Substitutions in a minibinder against a fimbrial protein

The target was a fimbrial protein: MRFNKMSVALGLGLMMTASLANAVNSQGAGTVTIKGSIIDAPCSINPGSQDQTIDLGQVSKKQLAAGGKSTPVPFNIKLENCDFTAGKDVSVTFTGQASAAVPTLIGMTGTASGASIGLTDGSGQLIKLGQPSTMTLQNGSNTLSFSAYLQGDGASATITPGVFQSTVDFSLDYQ

The starting minibinder was: SHKRYRLRNFQISFLAVVYDGDDDPGNHLTPEDRAELAAIRAETAARFAANRPKRRLEVTDDQ

In silico complex, binder last:
Amino acid sequence: MRFNKMSVALGLGLMMTASLANAVNSQGAGTVTIKGSIIDAPCSINPGSQDQTIDLGQVSKKQLAAGGKSTPVPFNIKLENCDFTAGKDVSVTFTGQASAAVPTLIGMTGTASGASIGLTDGSGQLIKLGQPSTMTLQNGSNTLSFSAYLQGDGASATITPGVFQSTVDFSLDYQ
Amino acid sequence: SHKRYRLRNFQISFLAVVYDGDDDPGNHLTPEDRAELAAIRAETAARFAANRPKRRLEVTDDQ
Repeated sequence: MRFNKMSVALGLGLMMTASLANAVNSQGAGTVTIKGSIIDAPCSINPGSQDQTIDLGQVSKKQLAAGGKSTPVPFNIKLENCDFTAGKDVSVTFTGQASAAVPTLIGMTGTASGASIGLTDGSGQLIKLGQPSTMTLQNGSNTLSFSAYLQGDGASATITPGVFQSTVDFSLDYQ
Repeated sequence: SHKRYRLRNFQISFLAVVYDGDDDPGNHLTPEDRAELAAIRAETAARFAANRPKRRLEVTDDQ
């Protein structure tokens, strides 16, 4: 019976619910396999890093004119309990709705328009949506540093004031 | 070489207000903007709760 998450969850008391959830994970039926072998991770993601809201603040449309950028706002992904047995490289990939005007940037929804969201790593290098950023970590705790900013879509874009919102997913790939 | 990794669907939400004018922005949020931002924050918090991993596995004192 393969309830490894559920054996931890059986330790969590998935008593009757596990029964209702059908504890047949042991036969590969409850195993999710993606080509490239997704099995386990050497680090835990700090809970505060798993889902974050980054407030970019109030940005003047003049600041975004002609592809201008707002002041970057930093955020982190904290990894804990890292125990590497082989390579210590991790790749972070951000995915989500790409900007129609600037496809490497994150697109937005809301009442405002004409801008996109850019992400940079700790060295200030642009992180292109969908492209992995690789970094070398250490055992124990690691902090992955990023920043986000608004950027106007360019000289021909009409910037409409309002509220912007967007959500991206991130994933970690250990090598 | 064979790689081992964990695929997780964790999220980062971005919020911003774009305003028109040269003035110090101050607090230019309309009641509608405040309500929309509050709704987004509430939805994000609910997503946190739904996606939160097991507490014992996440809360370790790794120095």

All structures and outcomes here were computed, so they reflect a model's assessment of the interface rather than measured binding.

The first variant was F14->V + D33->S. F14 had lain among target I54, I117, L119, A148 and V168, and D33 against target V163. Predicted affinity fell. The model could not place the binder reliably, perhaps because valine underfilled that hydrophobic pocket.

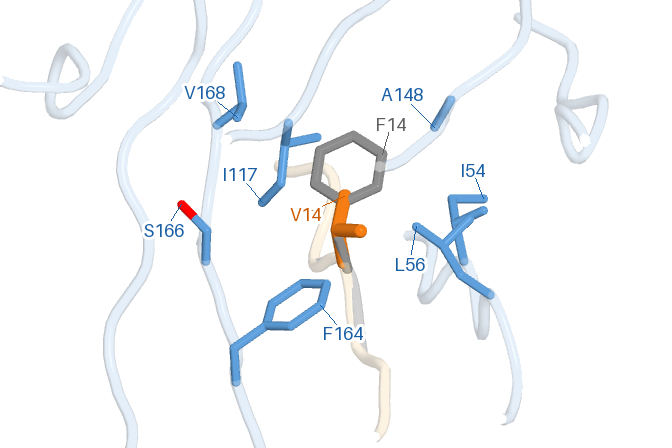
F14->V, with the old side chain gray, the new one orange, and target residues including I54, I117 and V168 blue. Each close-up shows one of several predicted models, with close polar atoms joined by dashes; a bond that most other predictions lack is treated as absent in the text.

Y5->L + T44->H changed two residues that only grazed the target, around I39 and T53 respectively. The pair was predicted to be neutral. L5 met target I39 and H44 hydrogen-bonded to target T53 and Q165, but the binder shifted and lost other contacts, possibly cancelling the gains.

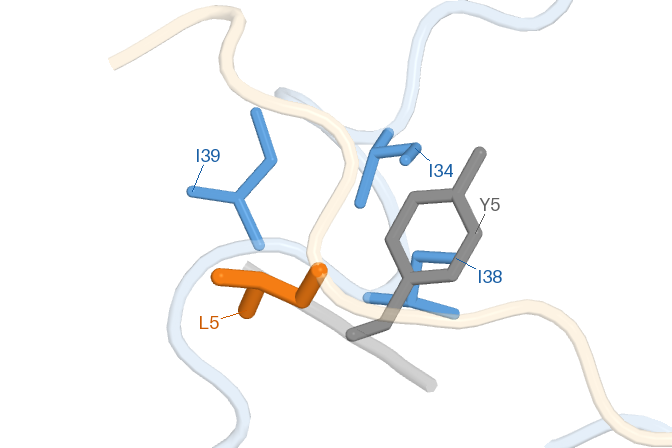
Y5->L near target I34, I38 and I39, with the old binder overlaid on the new pose.

In F48->K + K54->I, F48 had rested on target D51 and Q52, while K54 had no lasting partner. Predicted affinity stayed about level. K48 hydrogen-bonded to target T53 and the binder's first strand paired with target L172 and Y174, which may have offset the lost packing.

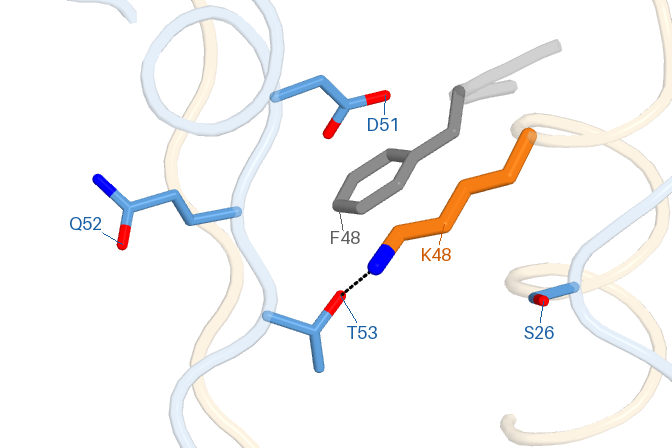
F48->K near target D51, Q52 and T53.

Next came Y5->Q + S13->A. Y5 was loosely engaged, while S13, in the second strand, hydrogen-bonded to target T167. The variant was superior by the score and became the running best. Q5 found no stable partner, and A13 kept the backbone bonds to target Q52 and I54, suggesting that the serine hydroxyl was dispensable. The contacts did not explain the gain.

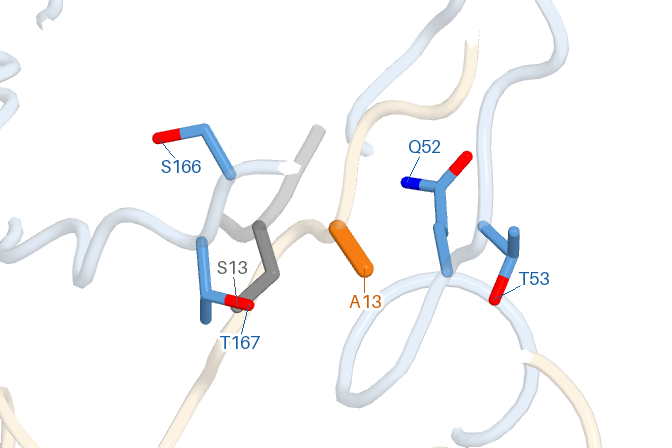
S13->A among target Q52, T53, S166 and T167.

I12->W + F48->Y enlarged I12, which touched target F75 and F170, and added a hydroxyl to the ring beside target D51 and Q52. The combination was predicted to be harmful. W12 reached target I77 and F94 as well, but binder Q11 lost its backbone bond to target Q50, so the indole may have disturbed the strand pairing.

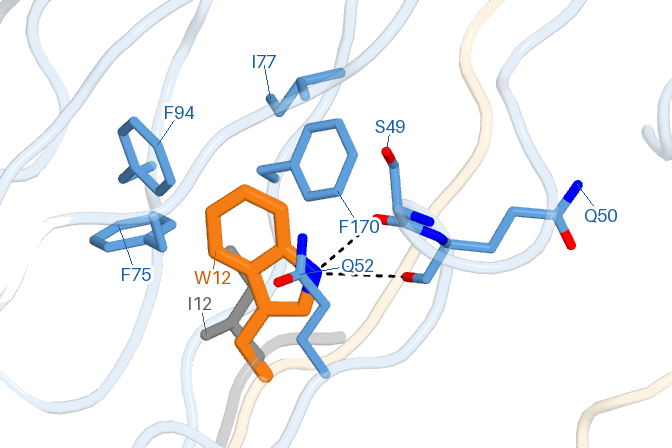
I12->W among target Q50, F75, I77, F94 and F170.

E36->Y + F48->Y repeated that tyrosine and replaced a helix glutamate hydrogen-bonded to target T111. Predicted affinity fell sharply. Y36 touched only target V163, the binder shifted, and its R47 let go of target T167. Losing these polar anchors plausibly loosened the helix.

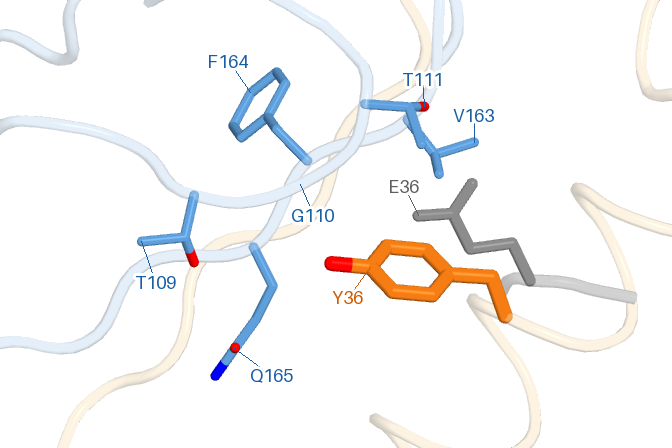
E36->Y near target T111, V163 and Q165.

Q5->Y + F14->M changed the unengaged glutamine and the phenylalanine in the target's I54 pocket. By the model, this variant was more likely to bind, and both substitutions were carried forward. M14 stayed in the pocket with a shorter reach, while binder Y5 and L7 made backbone bonds to target Y174 and L172. That pairing may have helped, although Y5 had not secured it in the starting design.

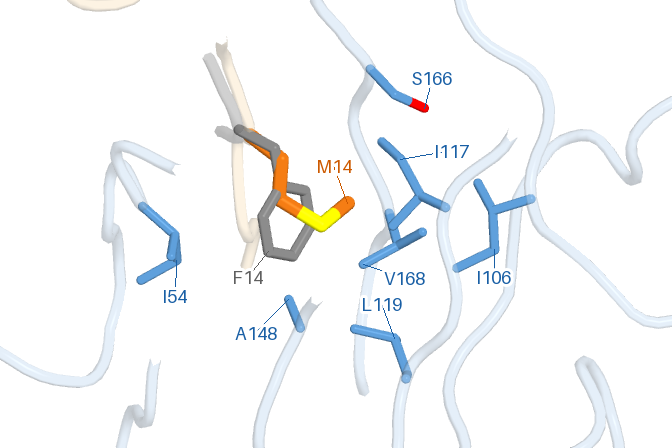
F14->M among target I54, I117, L119, A148 and V168.

In L7->T + Y19->H, L7 had touched target A41 and paired with L172, and Y19 had lain along target Q58, V59 and S60. The result was far inferior by the score. H19 preserved the tyrosine's contacts, but T7 disengaged and binder Y5 lost its backbone bond, pointing to a loosened first strand.

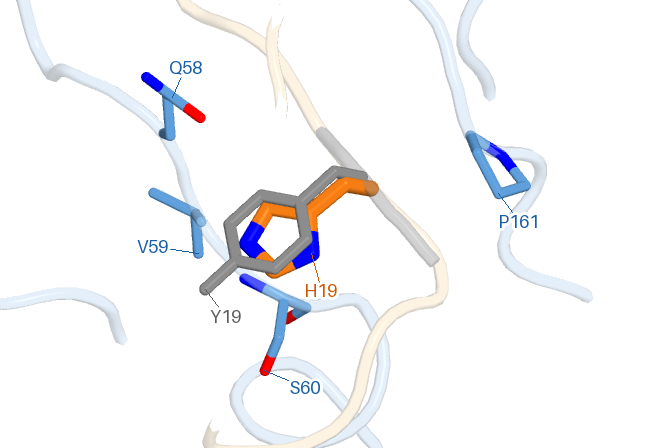
Y19->H beside target Q58, V59, S60 and P161.

Q11->F + M14->T replaced the pocket methionine and a glutamine that hydrogen-bonded to target D169. This was predicted to be strongly deleterious, and no dependable complex emerged. A small polar threonine probably suited the pocket poorly, and phenylalanine could not supply the glutamine's side-chain bond.

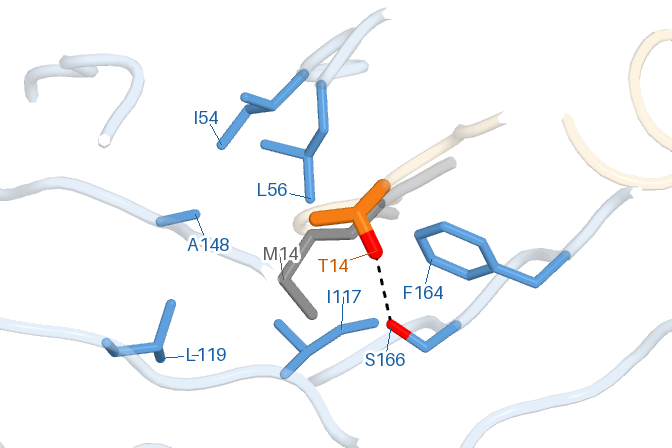
M14->T among target I54, L56, I117 and F164.

M14->F + R56->H put the ring back beside target I54 and I117 and replaced an arginine that brushed target T31 and V32. Predicted affinity rose, making this the running best. F14 regained target A148, H56 lay against target K35, and binder L57 paired with target G36. Either fuller pocket packing or a better seated third strand could have been responsible.

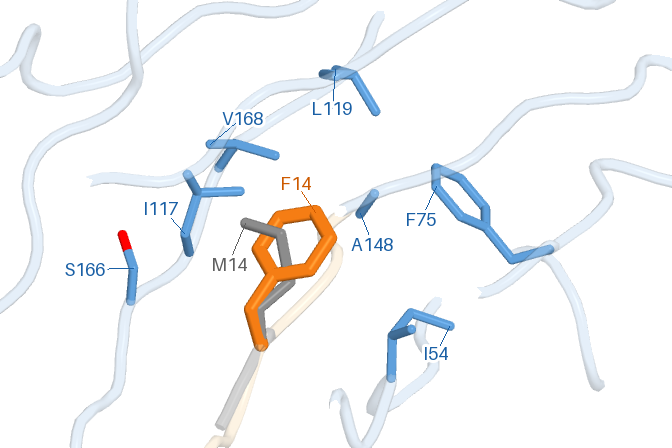
M14->F among target I54, I117, A148 and V168.

In R8->F + A13->S, R8 had skimmed target F170 and S171, and A13 had sat against target T53. The model judged binding much less likely and gave no trustworthy placement. Serine had been accommodated in the starting design, which cast some suspicion on F8 without isolating it.

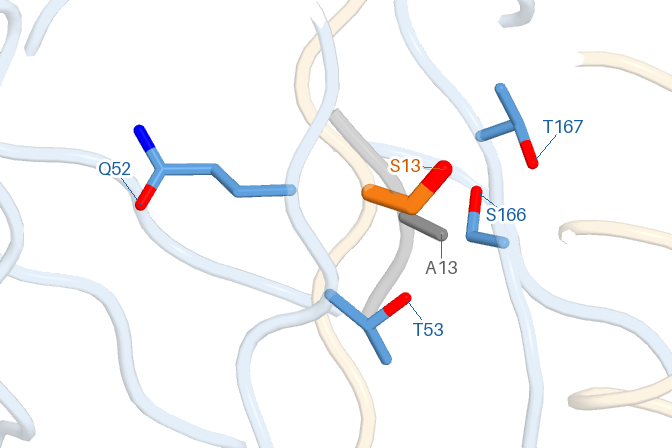
A13->S near target Q52, T53 and T167, with the variant overlaid on the earlier pose.

Q11->H + L15->G altered the partner of target D169 and a leucine lying on target T53 and Q165. Predicted affinity dropped steeply. H11 kept the hydrogen bonds but no longer touched target T167, and G15 retained only backbone pairing. Glycine's flexibility and missing side chain probably weakened the strand.

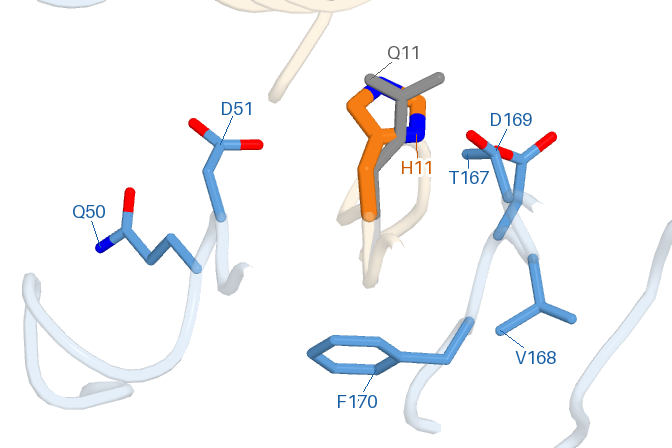
Q11->H near target Q50, T167 and D169.

Q11->M + L57->F changed the same glutamine and a leucine nestled against target G36, S37, D40 and A41. The variant was inferior by the score. M11 lost the bonds to target Q50, Q52 and D169, F57 hardly reached the target, and binder V59 came unpaired from target I34. Both strands appeared to have suffered.

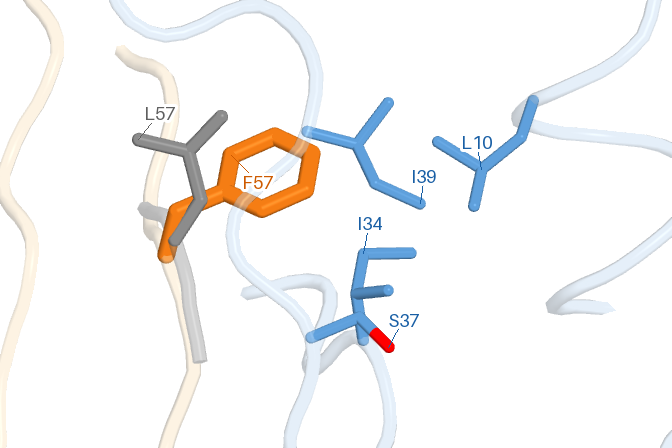
L57->F near target I34, S37 and I39, with the old binder overlaid on the new pose.

In A13->N + H28->G, A13 had touched target T53, and the backbone of loop residue H28 had bonded to target Q58. The pair was predicted to be very harmful, leaving the binder's position uncertain. Asparagine may have crowded a site suited to small residues, or glycine may have slackened the loop.

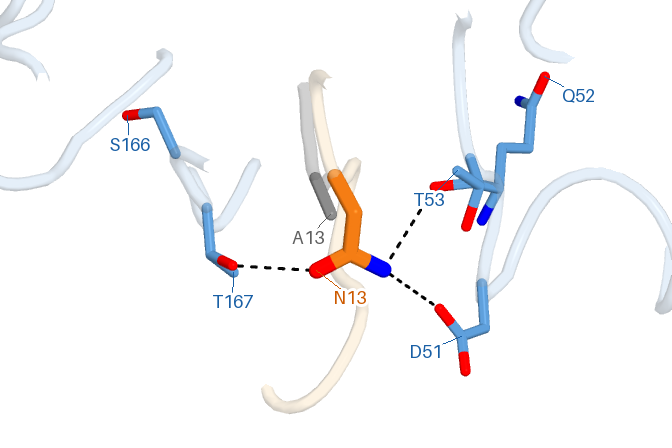
A13->N among target Q52, T53, S166 and T167.

Y19->V + R47->T shortened the tyrosine along target Q58 to S60 and the arginine bonded to target T167. Binding became less likely, by the model. V19 kept its backbone bonds but packed only against target S60, T47 lost contact, and binder Q11 came unpaired from target Q50 and Q52. The longer side chains had probably helped steady the second strand.

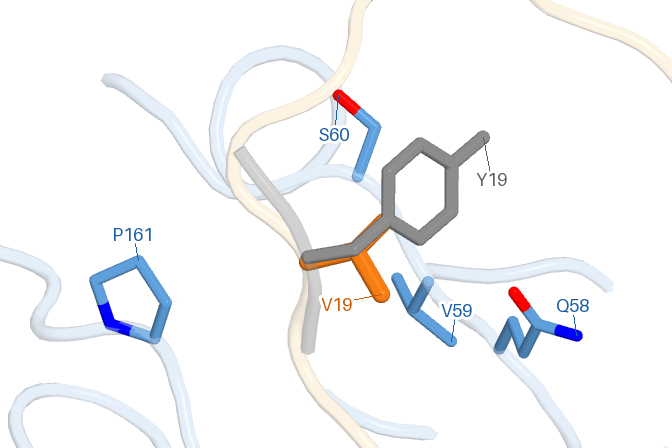
Y19->V beside target Q58, V59, S60 and P161.

F14->A + V18->L changed the pocket phenylalanine and a valine surrounded by target K61, L64, P161 and F164. A large fall in predicted affinity followed. L18 picked up target A112 and I159, but A14 kept only its backbone bond to target S166, so the vacated pocket was the likelier cause.

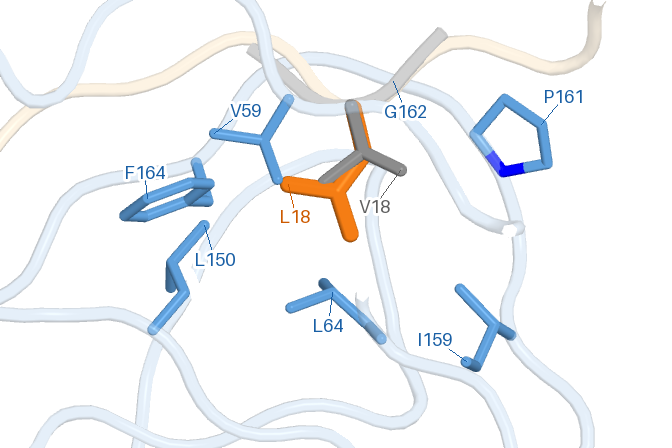
V18->L among target L64, I159, P161 and F164.

In D23->H + F48->V, D23 had hydrogen-bonded to target S60 and F48 had covered target D51 and Q52. The variant was markedly inferior by the score, with no reliable structure to explain why. Since an earlier variant had tolerated lysine at 48, loss of the ring alone seemed an insufficient reason.

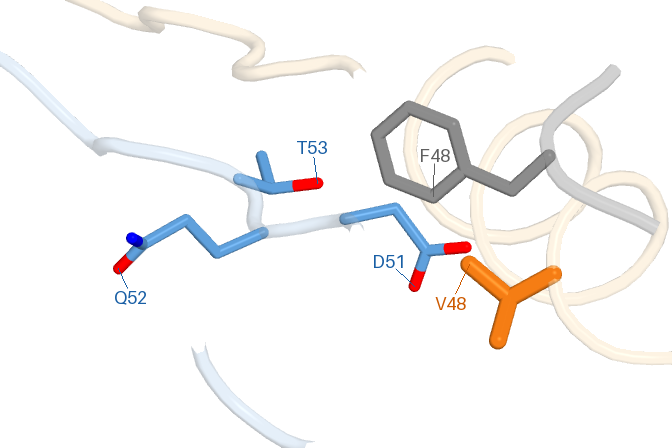
F48->V near target D51, Q52 and T53, with the variant overlaid on the earlier pose.

Y5->P + Q11->R replaced the residues bonded to target Y174 and D169, respectively. It was predicted to be highly deleterious, and the model settled on no clear arrangement. Proline, lacking an amide hydrogen, may have disrupted strand pairing, and arginine may have fitted poorly despite the nearby acid.

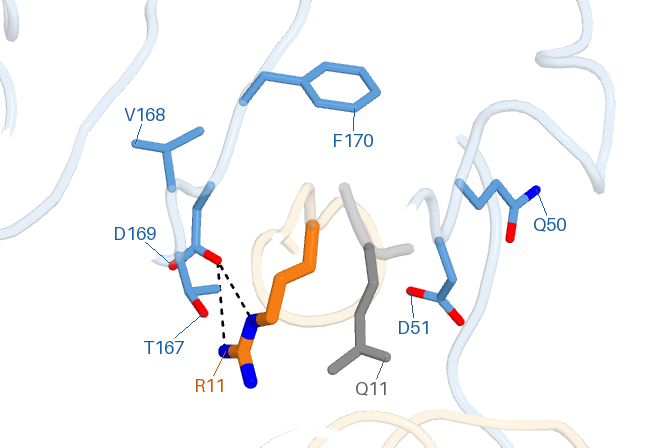
Q11->R near target Q50, D51, T167 and D169.

The best design overall came from M14->F + R56->H: SHKRYRLRNFQIAFLAVVYDGDDDPGNHLTPEDRAELAAIRAETAARFAANRPKRHLEVTDDQ

Positions 5 and 14 had reverted, so it differed from the start only by S13->A + R56->H, yet its predicted affinity was far higher and its interface was modelled with confidence.

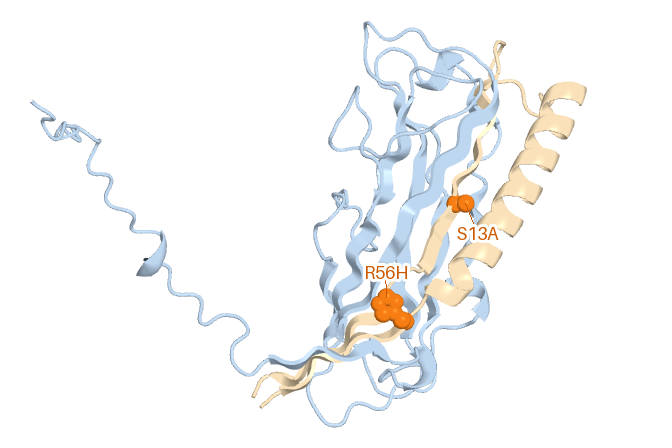
The final complex, with the target pale blue, the binder pale orange, and the side chains that differ from the start as orange spheres.

The predictions favored a binder whose second strand, residues 10 to 19, paired with the target along both edges, at Q50 to K61 and G162 to F170. On that binder strand they favored a large hydrophobic residue at 14, phenylalanine or methionine, together with isoleucine at 12, a small alanine at 13, glutamine at 11 facing target D169, and the packing side chains of L15 and Y19. Binder Y5 and L7 held the first strand near target L172 and Y174, binder H56 and L57 seated the third along target K35 and G36, and binder E36 and R47 tied the helix down with hydrogen bonds.

The model disfavored variants with a small residue at binder position 14, tryptophan at 12, asparagine at 13, glycine or proline in the pairing strands, or any tested replacement of Q11. Because substitutions always came in pairs, these preferences remained inferences, but added side-chain contacts generally did not rescue predicted affinity when the strand pairing or the pocket had suffered.